# Recognition of a dihydroneopterin aldolase by a helical minibinder

The target is 7,8-dihydroneopterin aldolase from *Ostreococcus tauri*, an enzyme of folate biosynthesis.

Target sequence: MSSCNSANKRGFFVVASATRRLRAMSARVPLRGIRALTRSLSSASASTSKPSPSDVIVMRDMEFFARHGALEPERALGQKFLVNVEIACDLRRVGVSDNLRDTIDYAQAWGIVREIVERGTTRTTIEAVAHETATTLLQTFDGAASVRVGIDKPHVAIEGGLRSLGVRIFRDRGDAGDGTVRRDA

Its site combines a short helix bearing P73 and L77, strands bearing F65 and K80, and loops bearing R67 and H155. The binder has 68 residues and meets this surface with two helices and their connecting loop.

Starting binder: MSKEEKKKPIKGLMRFISNSFKDQSEFLADKFENGGDLDYALTKEDIEEFIKDLKLRIEYYEEIIKEM

Here is the predicted structure of the unmutated complex.
Amino acid sequence: MSSCNSANKRGFFVVASATRRLRAMSARVPLRGIRALTRSLSSASASTSKPSPSDVIVMRDMEFFARHGALEPERALGQKFLVNVEIACDLRRVGVSDNLRDTIDYAQAWGIVREIVERGTTRTTIEAVAHETATTLLQTFDGAASVRVGIDKPHVAIEGGLRSLGVRIFRDRGDAGDGTVRRDA
Amino acid sequence: MSKEEKKKPIKGLMRFISNSFKDQSEFLADKFENGGDLDYALTKEDIEEFIKDLKLRIEYYEEIIKEM
Repeated sequence: MSSCNSANKRGFFVVASATRRLRAMSARVPLRGIRALTRSLSSASASTSKPSPSDVIVMRDMEFFARHGALEPERALGQKFLVNVEIACDLRRVGVSDNLRDTIDYAQAWGIVREIVERGTTRTTIEAVAHETATTLLQTFDGAASVRVGIDKPHVAIEGGLRSLGVRIFRDRGDAGDGTVRRDA
Repeated sequence: MSKEEKKKPIKGLMRFISNSFKDQSEFLADKFENGGDLDYALTKEDIEEFIKDLKLRIEYYEEIIKEM
């Protein structure tokens, strides 16, 4: 009884409704304010001695219309980008406590992704967009041990077996802490 | 731009214009149908941007005609 009606009709609109709710929450929280709030919560420090957690927070199939690209028509007209994010963090404490303070603020994380991909600086490469997304998430959330970001252009211009053309990157605290990765001479 | 660069992307340009229009149109429709939240509802600015981009798409087609 409780889910039958919502399952069928919501099968189509539930995805859109969930996306709508997440976008609404994200749109109302400015990036600067978000960092200030999370800094207070994250003063407990980064535990750097442990292996990366197996648990992940998943933000899947986020769609944005944006103008990233090297080609002039991409920058002028725009296209859809599909974004996937996994944030590795230890979810054991929140699993027991059921306390929002013991997990990453999902609405804030959504807002960061949207701001960078949809509203942020137009980039020549999706690699740069993914890098900024990953490092910003790591810098914002002390509980995040690592982040995986995938960005795809679902409508590739190339015929054949390509479903989409994109990148998948991985960043951990070593990558985000310096801002630079040049450690050789 | 060289003639080779412009001729070479004509096929790719047409497909990109079509896909870009489809993508943007779908985002507008989604906002209208599913954007009941105040932060995600369809706005005048969304429509104005779409109209501006339609005009730009027309300019791309006009450029293609000139090069045919």

The binder's first helix lays F16 against target P73 and L77, and F27 against target F65. Its second helix also covers target L77 and pairs E49 and D53 with target R67.

All structures and outcomes here are computed, not measured. Each mutant is built on, and compared with, the best design so far, called the incumbent. Mutations always refer to the binder.

## 1. G12N+L56T

G12N+L56T probably improves binding, according to the prediction. Glycine 12 has no steady contact, whereas asparagine reaches target A157. The smaller threonine at 56 keeps target L77 but releases A76. The pose shifts, binder Y60 gains a hydrogen bond to target E72, and binder K31 moves away from the like-charged target R114. Neither mutation can be credited alone, and both enter the new incumbent.

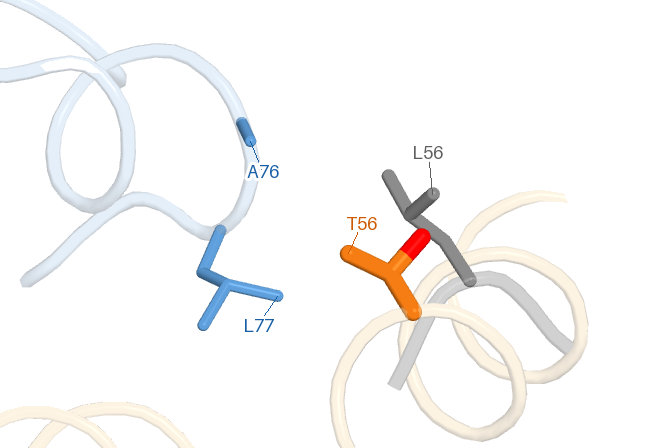
L56T beside target A76 and L77, with the old side chain gray, the new one orange and the target's residues blue. Only one of the repeated predictions is pictured each time, with dashes for its possible hydrogen bonds; the text follows the consensus of the predictions, so the two can differ.

## 2. D53L+R57M

D53L+R57M reads as a large loss for predicted binding. Both new side chains rest on target L77, but leucine cannot form the salt bridge that D53 makes with target R67. The pose shifts, and binder F27 leaves target E63, F64 and F65. Extra hydrophobic contact apparently does not repay these losses. The incumbent stands.

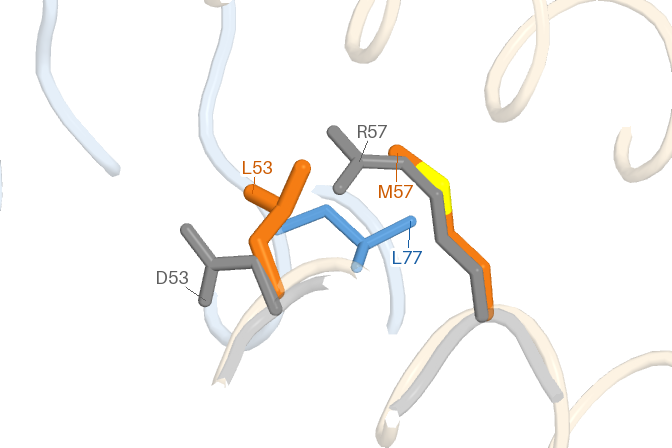
D53L+R57M near target L77, with the old binder laid onto the new pose.

## 3. E26I+D37E+Y40H

Mutant E26I+D37E+Y40H is predicted to preserve affinity. Position 26 gives up a glancing contact with target K80, position 37 has no steady partner either way, and histidine at 40 brushes target R114 much as tyrosine does. These positions appear peripheral, and the mutations are not kept.

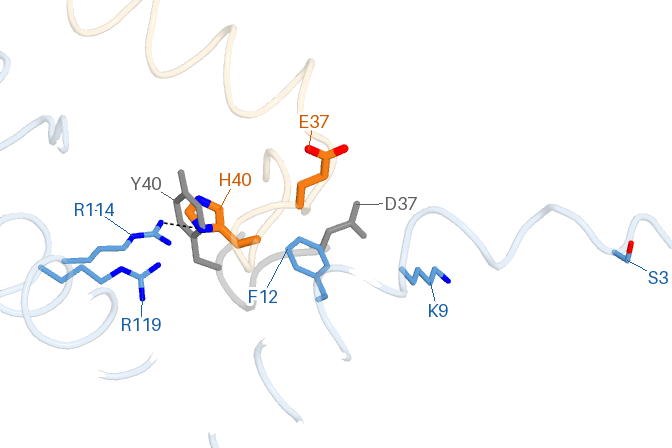
Y40H and D37E with target S3, K9, F12, R114 and R119.

## 4. F27Y+R57T

With F27Y+R57T, the binder is expected to hold the target about as tightly as the incumbent does. In a shifted pose, tyrosine keeps target F65 and trades E63, F64 and K80 for packing and a hydrogen bond with target E118. Threonine at 57 only grazes target L77. The new polar contact may offset the lost packing. The incumbent is unchanged.

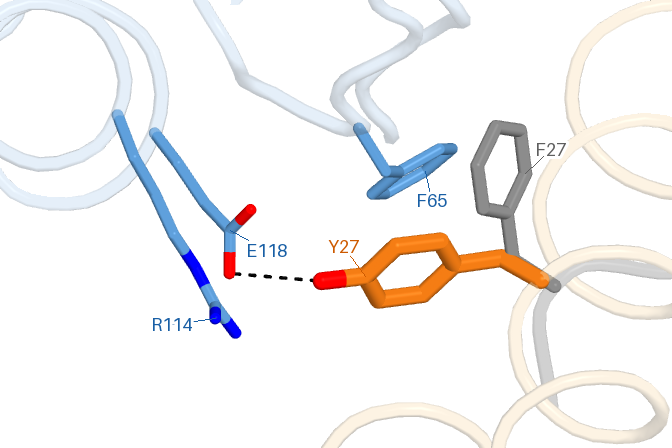
F27Y with target F65, R114 and E118, the old binder laid onto the new pose.

## 5. E49R

The prediction for E49R is affinity-neutral. A salt bridge with target R67 gives way to two positive charges close together, which would ordinarily be unfavorable. This bridge evidently contributes little, perhaps because binder D53 already supplies R67 with a partner. E49 stays in the incumbent.

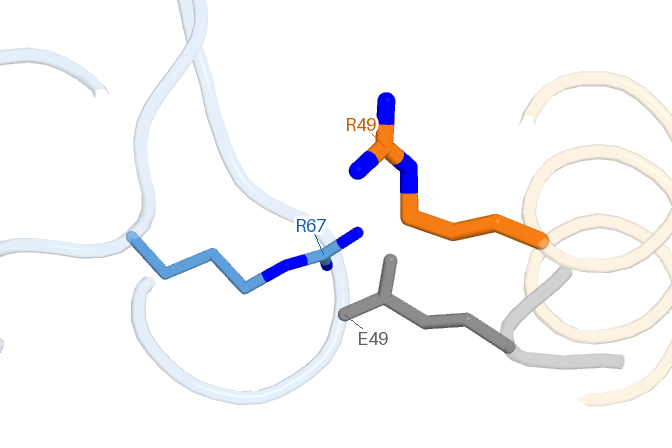
E49R beside target R67.

## 6. S20A+L38V+E49N

Following S20A+L38V+E49N, the modelled complex is less stable. Alanine lacks the hydroxyl through which binder S20 bonds to the backbone of target L77 and G78. Position 38 has no steady contact, and N49 loses the bridge to target R67, while binder K31 gains one to target E118. Since the bridge at 49 appears dispensable, the missing hydroxyl is the likeliest cause. The mutant is set aside.

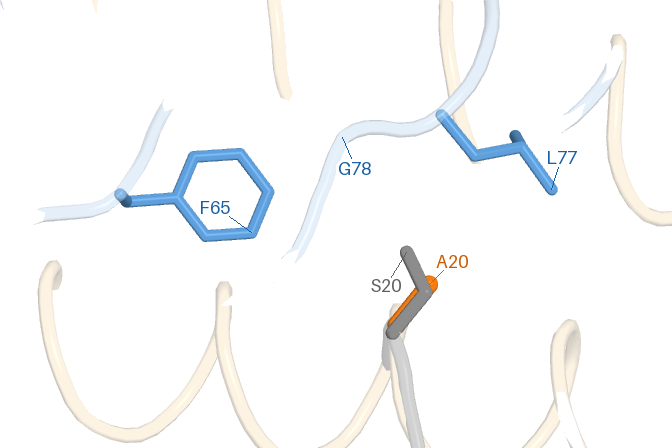
S20A with target F65, L77 and G78.

## 7. K11N+Q24F

K11N+Q24F probably impairs binding in the model. Position 11 has no steady contact before or after. Phenylalanine at 24 lies against target F65, as glutamine does, but the pose shifts and binder F27 loses target E63, F64 and K80. The added ring may crowd its neighbor, and new contacts elsewhere, including a bridge from binder E26 to target K80, do not compensate. The incumbent remains.

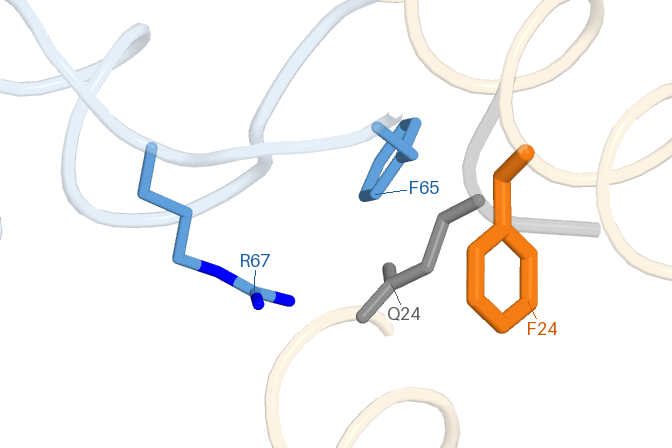
Q24F with target F65 and R67.

## 8. E26R+E49K

E26R+E49K appears to be of little consequence for predicted binding. Arginine at 26 loses a faint contact with target K80, and lysine at 49 merely skims target R67. Both acids can thus be reversed in charge at no evident net cost. Neither mutation is retained.

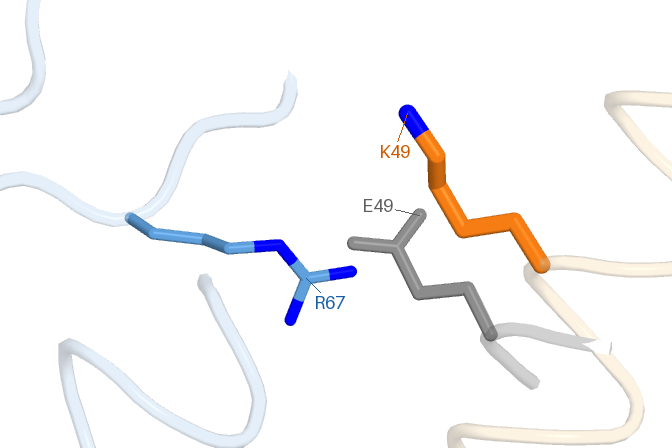
E49K beside target R67.

## 9. I17L

Mutant I17L is predicted to enhance affinity. Both isomers make only marginal contact with target L77, so the local contacts do not explain the result. Elsewhere, binder D39 gains a backbone hydrogen bond to target R114 and a salt bridge with R119, and binder D53 settles against target L77. Binder S20 loses its bond to that residue's backbone. Leucine, which favors helices more than isoleucine does, may subtly reseat the binder. I17L joins the incumbent.

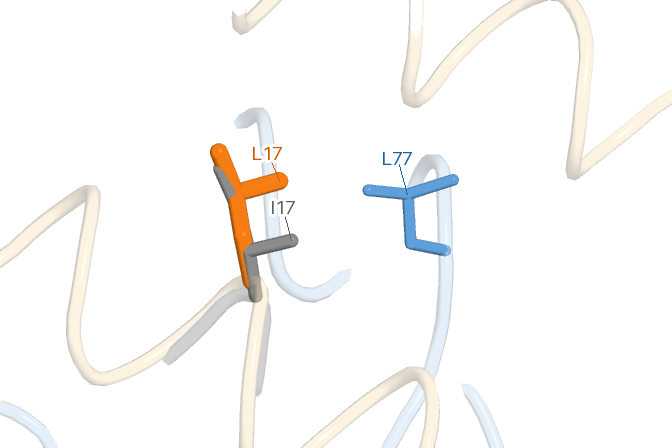
I17L beside target L77.

## 10. F16Q+D23E

With F16Q+D23E, the binder is expected to hold the target far more loosely. Glutamine keeps target P73 and reaches A157, but gives up E74, L77 and Q79. Glutamate at 23 preserves the hydrogen bonds to target H155 and the K80 backbone, which points to the lost ring as the main cause. The pose also shifts, breaking the bond from binder N12 to the backbone of target E159 and bringing binder D30 near the like-charged target E63. The incumbent holds.

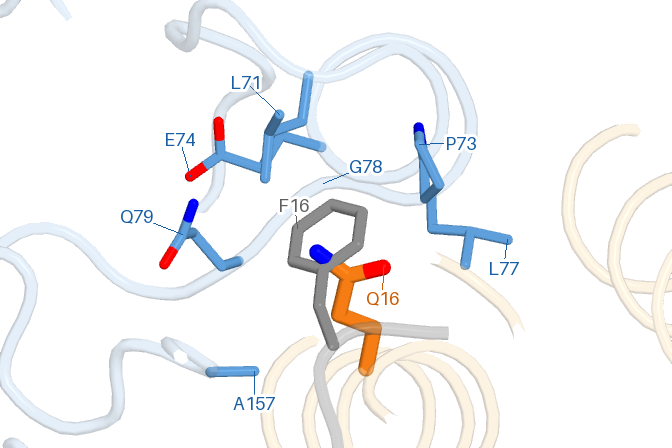
F16Q with target L71, P73, E74, L77, G78, Q79 and A157.

## 11. F16M+S20T

The prediction for F16M+S20T is strongly affinity-reducing. Methionine touches target P73, E74 and A157 but misses L77 and Q79. Threonine presses on target L77 and G78 without serine's hydrogen bond to the G78 backbone. The pose shifts, and binder N12 again loses its bond to target E159. A flexible chain may be a poor substitute for a flat ring, though either mutation could contribute. Both are discarded.

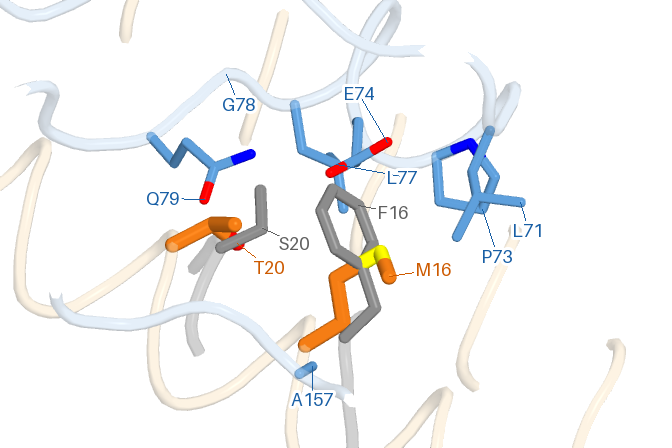
F16M+S20T with target L71, P73, E74, L77, G78, Q79 and A157.

## 12. K8R+F27H+E49Q

Following K8R+F27H+E49Q, the modelled complex is about equally stable. Position 8 loses a slight touch on target E159, and Q49 only brushes target R67. Histidine at 27 keeps just target F65, suggesting that this is the ring's main partner. In the shifted pose, binder E26 gains a salt bridge with target K80 while binder D39 loses target R119. The incumbent is retained.

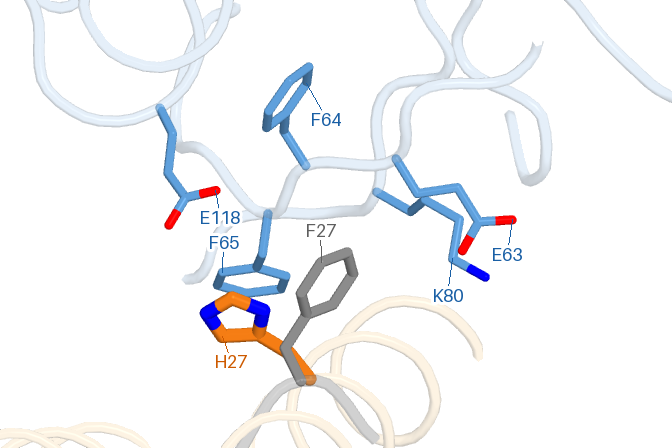
F27H with target E63, F64, F65, K80 and E118.

## 13. F16L+F27L+D39R

F16L+F27L+D39R probably impairs binding severely, as modelled. Leucine at 27 keeps all of phenylalanine's partners, but leucine at 16 loses target Q79. Arginine at 39 forfeits the salt bridge and backbone bond to target R119. The pose shifts, and binder D53 and T56 lift off target L77. The causes cannot be separated, although this is another large loss accompanying removal of F16. The mutant is dropped.

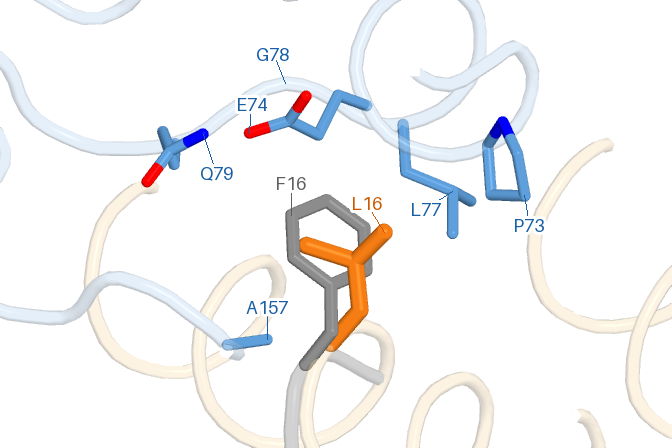
F16L with target P73, E74, L77, G78, Q79 and A157.

## 14. A29E+L38S+E49Q

A29E+L38S+E49Q reads as a gain for predicted binding. Position 29 has no steady contact in either form, S38 loses the backbone hydrogen bond that L38 makes to target R114, and Q49 gives up the bridge to target R67. Binder D39 switches its salt bridge from target R119 to R114. The loop may sit more favorably, but the contacts offer no clear explanation. All three mutations are carried forward.

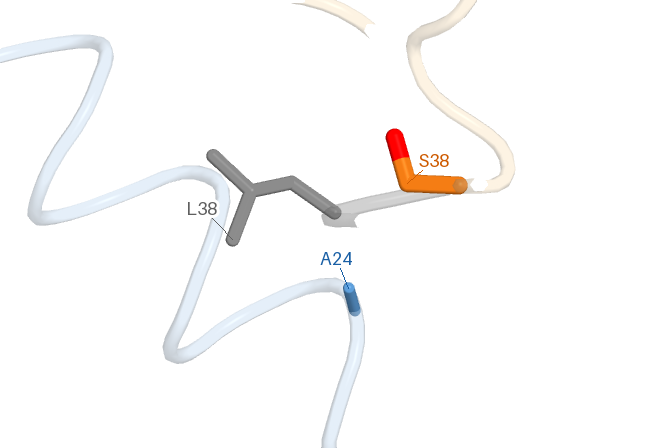
L38S near target A24, with the old binder laid onto the new pose.

## 15. L17I+Q49E+D53N

Mutant L17I+Q49E+D53N is predicted to lower affinity. E49 recovers its salt bridge with target R67, while N53 replaces aspartate's bridge with hydrogen bonds to R67 and the backbone of target L77. I17 still only grazes target L77. The pose shifts, and binder D39 loses its bridge to target R114. Undoing the favorable I17L could account for the loss, so the cost of neutralizing D53 is uncertain. The incumbent stays.

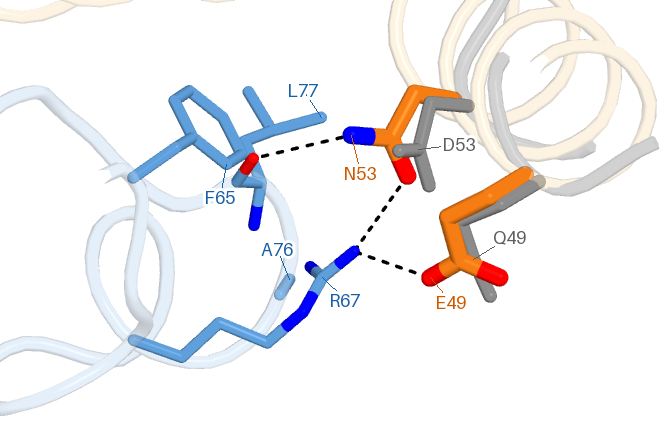
D53N and Q49E with target F65, R67, A76 and L77, the old binder laid onto the new pose.

## 16. S20T+N34D+R57I

With S20T+N34D+R57I, the binder is expected to hold the target more loosely. Here threonine bonds to the backbone of both target L77 and G78, and isoleucine at 57 keeps the contact with L77. Position 34 loses only a fleeting touch on target R20. The contacts give no obvious reason for the decline, though the shifted pose may reflect the extra bulk at 20. None of these mutations is kept.

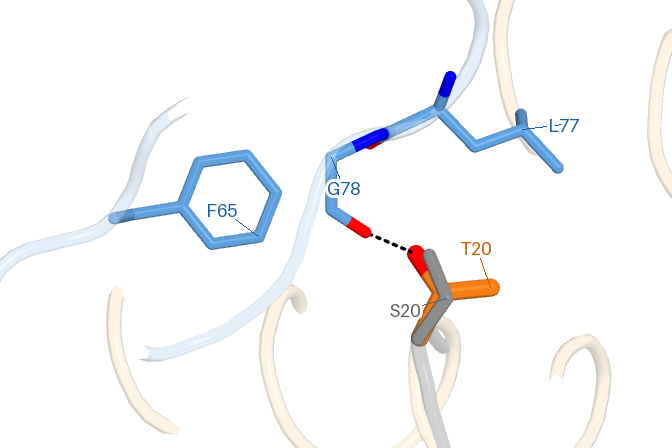
S20T with target F65, L77 and G78.

## 17. L13I+E26Q+Y60H

The prediction for L13I+E26Q+Y60H is affinity-reducing. Position 13 still rests on target P73, and position 26 remains marginal to target K80. Histidine at 60 forms a hydrogen bond with target E72 but gives up tyrosine's packing on P73 and L77. Uncovering that nonpolar patch is the most plausible cost. The incumbent continues.

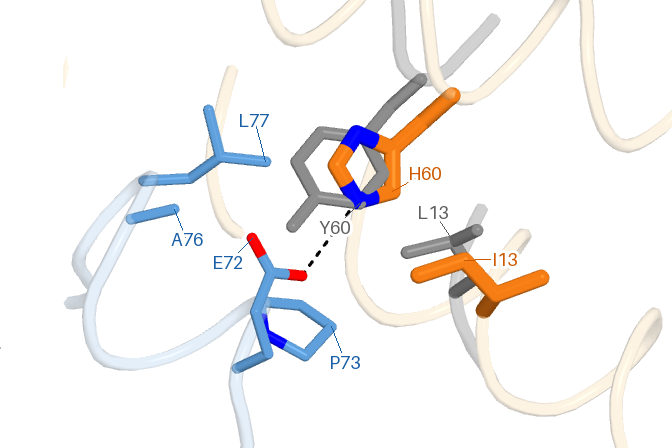
Y60H and L13I with target E72, P73, A76 and L77.

## 18. R15L

Following R15L, the modelled complex is about as stable as before. Arginine's hydrogen bond to the backbone of target I158 is exchanged for leucine packing on A157, and binder K11 gains contact with target E159. This loop seems to accept either kind of partner. R15 is retained.

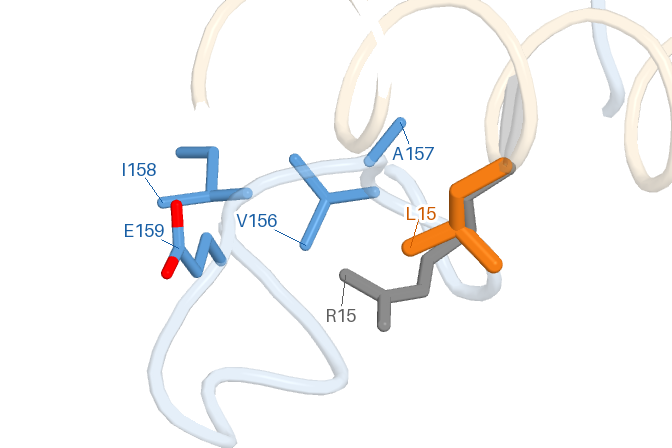
R15L with target V156, A157, I158 and E159.

## What the target asks of a binder

The best design is mutant 14, which carries G12N+I17L+A29E+L38S+E49Q+L56T. Its predicted binding is far better than that of the starting binder, and its interface is modelled with confidence.

Final binder: MSKEEKKKPIKNLMRFLSNSFKDQSEFLEDKFENGGDSDYALTKEDIEQFIKDLKTRIEYYEEIIKEM

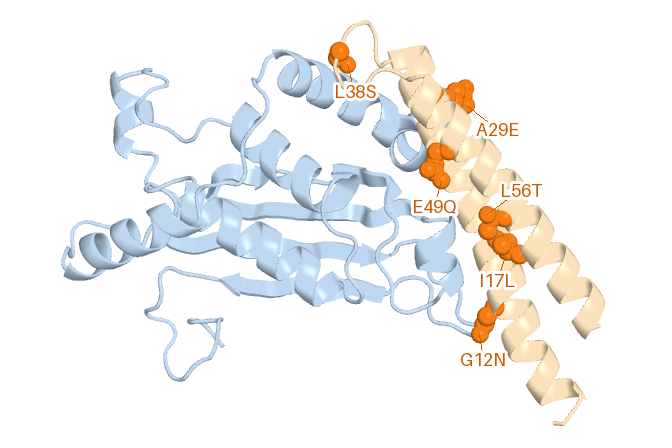
The final complex, with the target pale blue, the binder pale orange and side chains that differ from the start as orange spheres.

The predictions favor aromatic cover for target P73 and L77, supplied by binder F16 and Y60. Every mutant lacking F16 fares far worse, although each carries other mutations too. Beside this patch, they favor a small hydroxyl at binder position 20 for the backbone of target G78, and leucine over isoleucine at 17.

On the target's strands, binder position 27 needs to reach F65, and phenylalanine, tyrosine and histidine all appear adequate. Binder D23 bonds to target H155 and the K80 backbone, while N12 engages the target loop from A157 to E159. The favored design also offers aspartates to the target's arginines, D53 to R67 and D39 to R114. Binder positions 15, 26 and 49 are comparatively permissive.

The predictions discourage replacing F16, placing alanine or threonine at 20, adding a ring at 24, shrinking Y60 and removing the charge at 53. These cautions are inferences from combined mutations, and several accompany a shift of the whole pose, so a new local contact is best judged together with what it displaces elsewhere.